Target, a carboxypeptidase-like regulatory domain-containing protein from a Chitinophagaceae bacterium: MRKFVLITGLLLSGYIVHAQTYYAVMVLDAKDGSPITGATIKIKSTGVILVTSQSGNAVVQASPTDSLHIQSKGYKDREISLVNQSQAISIVMVSAPKIVASKPKKKKH

Starting antibody Fv: VH: QVQLQQSGAELVKPGASVKISCKASGYTFTRSRMNWVKQRPGKGLEWIGQIYTSSGKTNYNGKFKGKATLTADKSSSTAYMQFSSLTSEDSAVYFCARQDFYNAGQFVYWGQGTTLTVSS VL: DIQMTQTTSSLSASLGDRVSISCRASQDLLFMLNWYQQKPDGTVKLLIHYASNLQSGVPSRFSGSGFGTDYSLTITNLEQEDIATYFCQQSYDDPWTFGAGTKLEIK

The site spans target strand residues Y22, A24–M26, L28, D29, N57, V59, A88–S90 and V92, and loop residues R2, A30–P35, S55, S86 and Q87. Binder residues are marked HC (heavy chain) or LC (light chain) and numbered sequentially along each; unmarked residues are the target's. All structures and outcomes here are computed, not measured. The starting design, the first running best, has no reliable pose.

## Mutant 1: HC Y102T / LC F31V

Smaller side chains replace aromatics in CDR-H3 and CDR-L1, neither with known contacts. Adding the pair should make binding weaker. The pose stays uncertain, and neither substitution can be singled out.

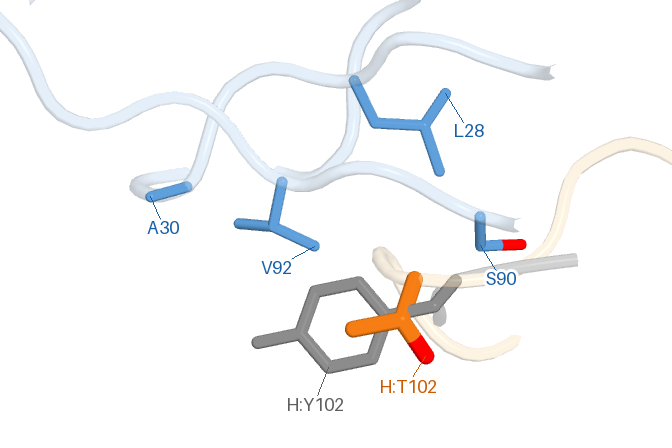
HC Y102T near target L28, A30, S90 and V92, with the old side chain gray, the new orange and the target blue. Only one of the repeated predictions is pictured each time, with dashes for its possible hydrogen bonds; a bond that most other predictions lack is treated as absent in the text.

## Mutant 2: LC F31R

This CDR-L1 phenylalanine, its partners unknown, becomes positively charged. Predicted binding deteriorates versus the running best. No dependable pose emerges to explain why.

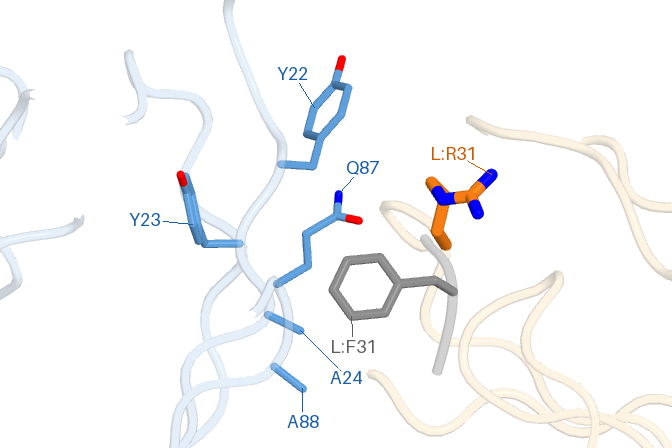
LC F31R near target Y22–A24, Q87 and A88.

## Mutant 3: LC Y92F

A CDR-L3 tyrosine with no assignable contacts loses its hydroxyl. The variant is predicted to preserve affinity. Docking remains unresolved, and the starting design stays.

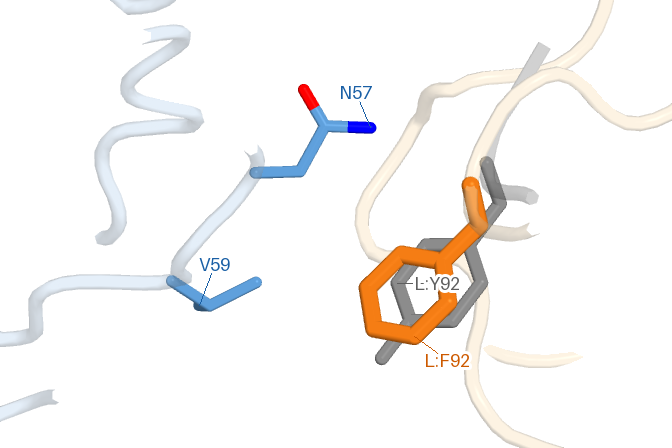
LC Y92F near target N57 and V59.

## Mutant 4: HC F101L

Leucine replaces a CDR-H3 ring whose contacts are undefined. Adding it should make binding tighter, and it is carried forward. A credible pose appears, with HC L101 against D32 and G33. The smaller hydrophobe may seat more easily beside this loop.

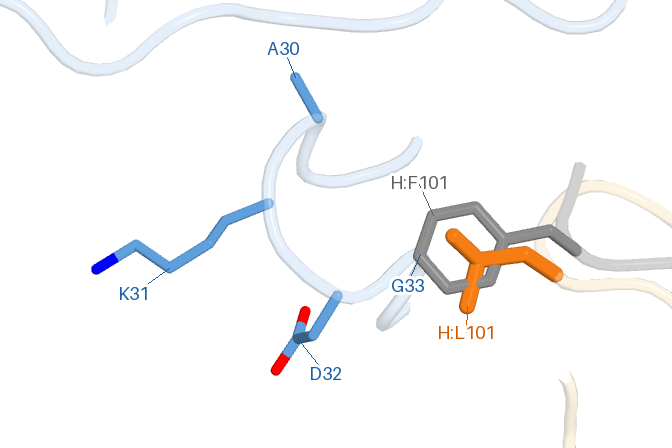
HC F101L near target A30–G33.

## Mutant 5: LC F31L/A51L

LC F31 rests on Y22, A24 and Q87; LC A51, in CDR-L2, has no stable partner. Modelled binding holds steady, so the running best is unchanged. LC L31 keeps only A24, LC L51 finds nothing, and LC F67 leaves Y22. That packing seems dispensable.

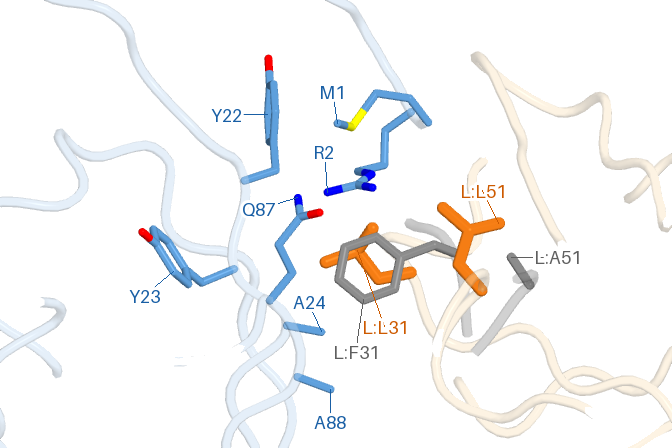
LC F31L/A51L near target M1, R2, Y22–A24, Q87 and A88.

## Mutant 6: HC Y102E

HC Y102 lies against L28, G33 and V92, hydrogen-bonds to the A30 backbone, and bonds to S90 through its own backbone. The glutamate variant is expected to lower affinity. The pose becomes unreliable, probably because a charged side chain cannot replace a ring on this hydrophobic patch.

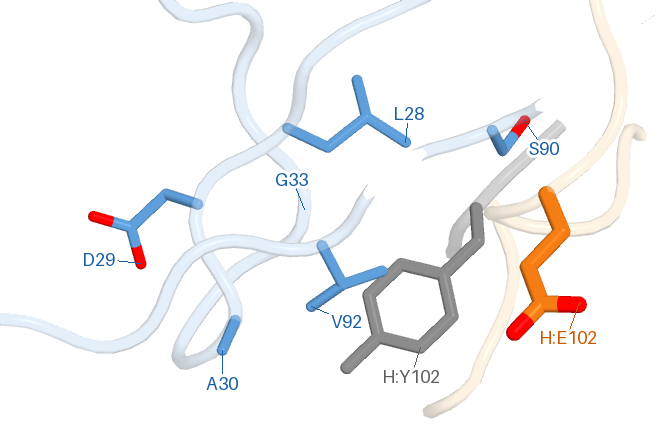
HC Y102E near target L28–A30, G33, S90 and V92.

## Mutant 7: HC N103D

HC N103, in CDR-H3, only grazes M26. Adding aspartate here should make binding no different, and it is not kept. It has no persistent contact, so its charge probably matters little.

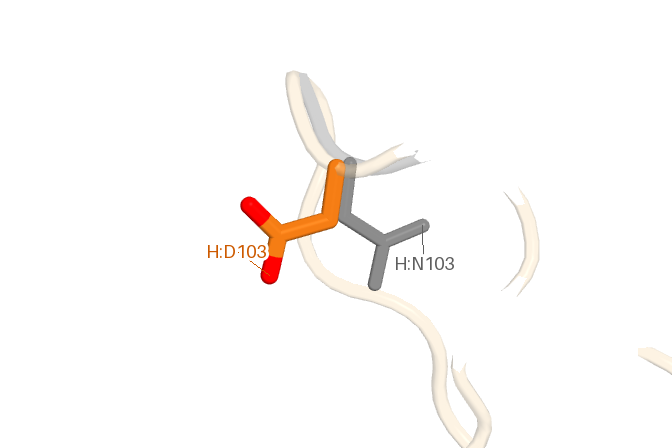
HC N103D, with no target residue near enough to draw.

## Mutant 8: LC L30T/S52G

LC L30, in CDR-L1, touches V59, while LC S52, in CDR-L2, has no lasting contact. Computed binding stays level with the running best, which stands. LC T30 reaches Y22 as well as V59, and LC G52 remains unengaged. The added contact brings no evident gain.

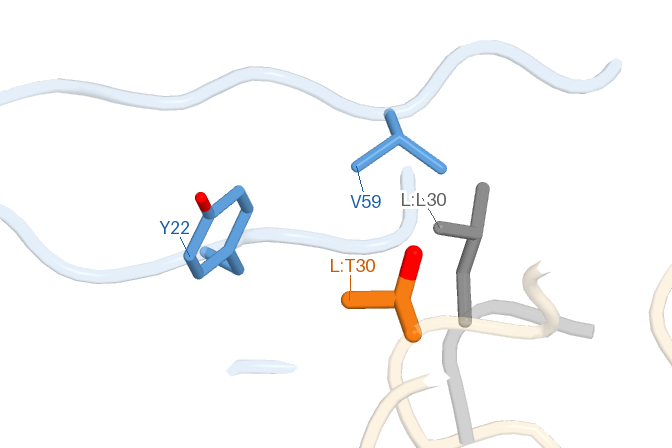
LC L30T near target Y22 and V59.

## Mutant 9: HC Y52M

HC Y52, in CDR-H2, leans on S34. The methionine variant is predicted to enhance affinity and becomes the running best. HC M52 touches both D32 and S34, HC S55 now contacts and hydrogen-bonds to D32, and LC L30 gains Y22. A slim, flexible side chain likely lets CDR-H2 close around D32.

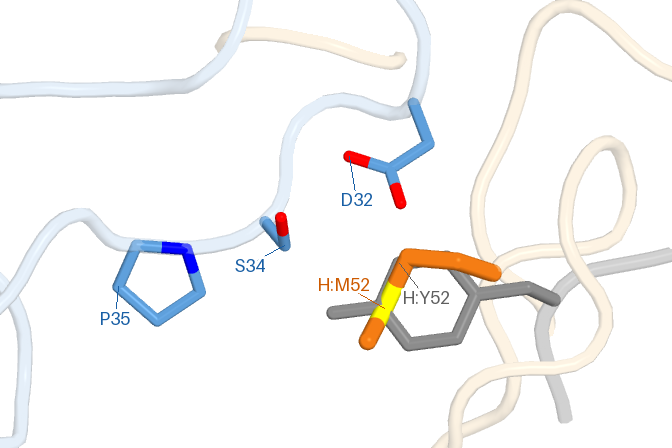
HC Y52M near target D32, S34 and P35.

## Mutant 10: HC K57T

HC K57, in CDR-H2, forms a salt bridge with D32. Adding threonine in its place should make binding much weaker. Short and neutral, it merely brushes D32 and S34, and HC Y102 loses its packing against A30. The charge pair appears to be an anchor.

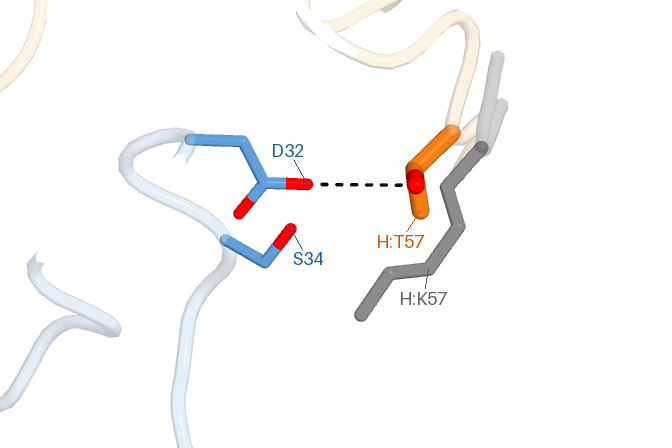
HC K57T near target D32 and S34.

## Mutant 11: HC G105F

HC G105, in CDR-H3, has no side chain and no steady partner. Predicted binding improves greatly over the running best, and the substitution is kept. The new ring covers A24, V25, M26 and A88, probably burying hydrophobic strand surface that glycine left open.

The pose also shifts. HC A104 gains a backbone hydrogen bond to S90, HC S54 meets D32, and HC L101 trades D32 for L28. HC Y102 gives up L28 and its bond to A30.

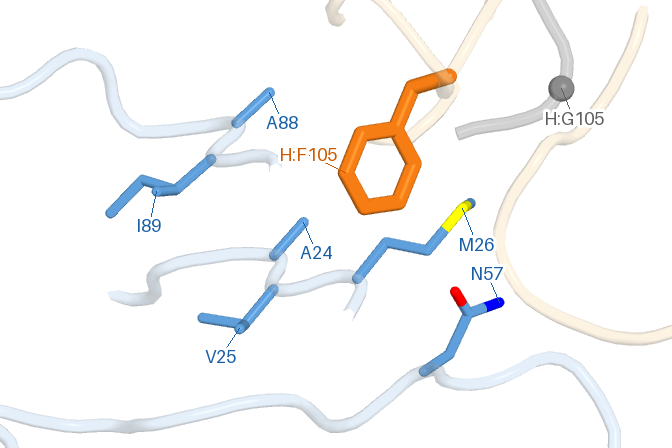
HC G105F near target A24–M26, N57, A88 and I89, with the old binder laid onto the new pose.

## Mutant 12: HC M52F

HC M52 sits against D32 and S34. The phenylalanine variant is expected to lower affinity. Its ring lies along G33, S34 and P35 instead, while HC S55 and HC K57 lose their bonds to D32. As with the original tyrosine, a rigid ring seems to hinder the grip on that aspartate.

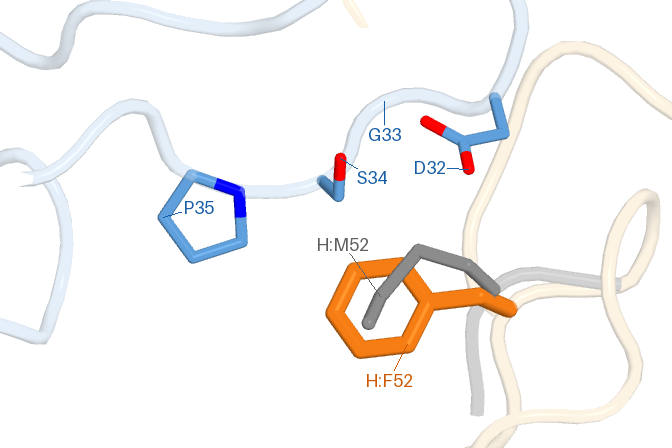
HC M52F near target D32–P35.

## Mutant 13: HC N59L/L101I

HC N59, in CDR-H2, skims P35, and HC L101 contacts L28 and V92. Adding both substitutions should make binding much weaker. HC L59 meets Q54; HC I101 keeps the old contacts and adds G33 and a backbone bond to S90; HC R31 bonds to the A30 backbone. However, HC M52 and HC S55 release D32. That loss may outweigh the gains, though neither substitution is tested alone.

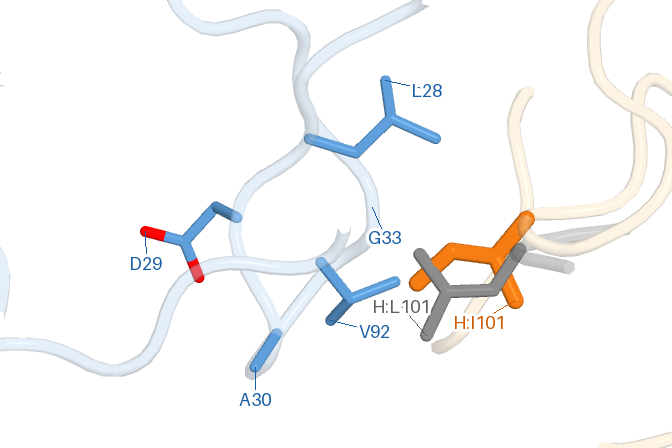
HC L101I near target L28–A30, G33 and V92.

## Mutant 14: LC L30H/F31R

LC L30 touches Y22 and V59, while LC F31 has no stable contact in this pose. Modelled binding improves over the running best, and both substitutions carry forward. LC H30 keeps only V59, and LC R31 has no steady partner. Elsewhere, HC F105 gains N57, LC Y50 gains A24, and the LC Y92 backbone hydrogen-bonds to N57.

The benefit may therefore be indirect. LC F31R alone was unfavorable in the starting design, so either its companion or the changed background could matter.

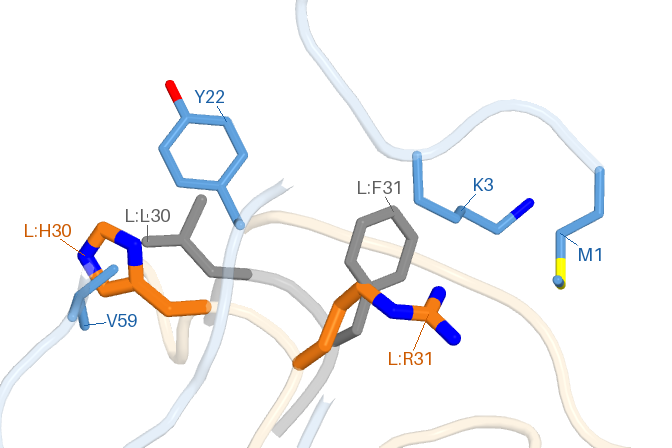
LC L30H/F31R near target M1, K3, Y22 and V59.

## Mutant 15: HC M52F / LC Y92F

HC M52 contacts D32 and S34, and the LC Y92 backbone bonds to N57. This variant is predicted to lower affinity sharply. LC F92 keeps its bond, which needs no hydroxyl. HC F52 again lies along G33–P35, HC S55 loses its D32 bond, and HC R33 lets go of G33. Given mutant 12, the HC ring is the likelier cause.

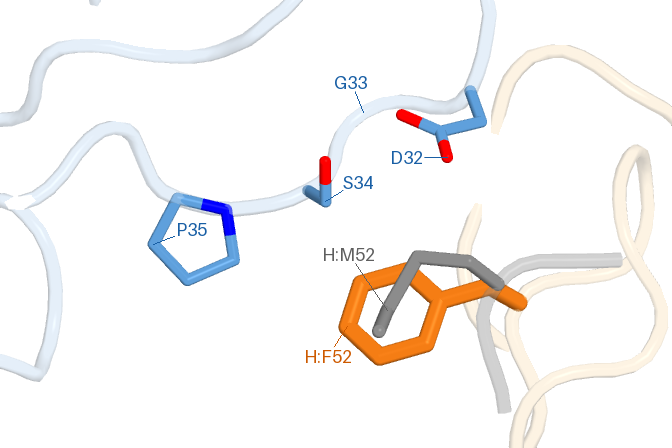
HC M52F near target D32–P35.

## Mutant 16: HC M52F/N103D

HC M52 rests on D32 and S34, while HC N103 just reaches S90. Adding the pair should make binding much weaker. HC D103 stays marginal, and HC F52 lies along G33–P35. The HC S55 bond to D32 disappears, as does packing of HC R33 on G33 and HC F105 on N57. The ring is again the main suspect, since HC N103D alone was neutral earlier.

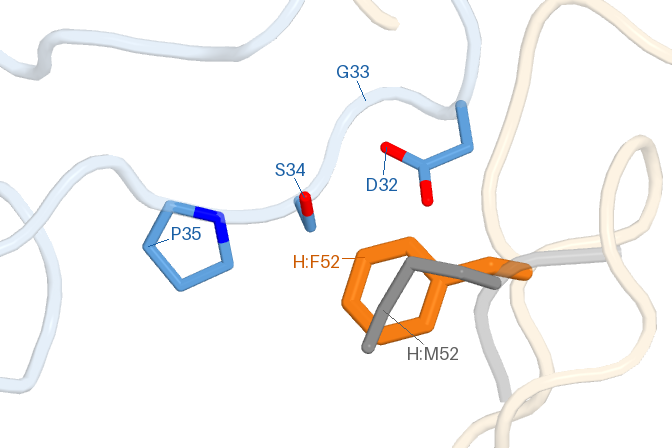
HC M52F near target D32–P35.

## What the predictions favor

Mutant 14 is the overall best, carrying HC Y52M/F101L/G105F and LC L30H/F31R. Its modelled interface is confident, and its predicted binding far exceeds that of the start.

Final sequence: VH: QVQLQQSGAELVKPGASVKISCKASGYTFTRSRMNWVKQRPGKGLEWIGQIMTSSGKTNYNGKFKGKATLTADKSSSTAYMQFSSLTSEDSAVYFCARQDLYNAFQFVYWGQGTTLTVSS VL: DIQMTQTTSSLSASLGDRVSISCRASQDLHRMLNWYQQKPDGTVKLLIHYASNLQSGVPSRFSGSGFGTDYSLTITNLEQEDIATYFCQQSYDDPWTFGAGTKLEIK

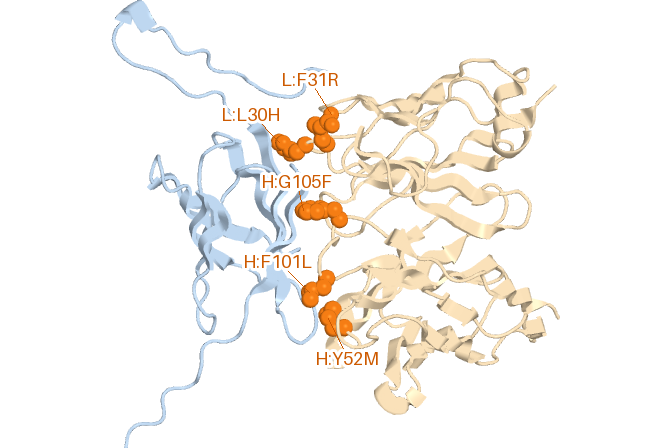
The whole final complex, target pale blue and binder pale orange, with side chains that differ from the start as orange spheres.

The predictions favor a close grip on the D32 loop: a positive charge at HC 57, a small hydrogen-bonding side chain at HC 55, and flexible methionine at HC 52. HC S54 and HC R33 add contacts with D32 and G33, respectively.

On the strands, they favor hydrophobic cover from CDR-H3: phenylalanine at HC 105 over A24–M26 and A88, leucine at HC 101 on L28 and V92, and tyrosine at HC 102 on V92. The HC A104 backbone bonds to S90. The light chain supports this through LC H30 on V59, LC M32 and LC Y50 on A24, and hydrogen bonds from LC Y92 to N57 and LC D94 to S55.

The models argue against a ring at HC 52, a short neutral residue at HC 57, glutamate at HC 102, and new contacts gained at the expense of D32.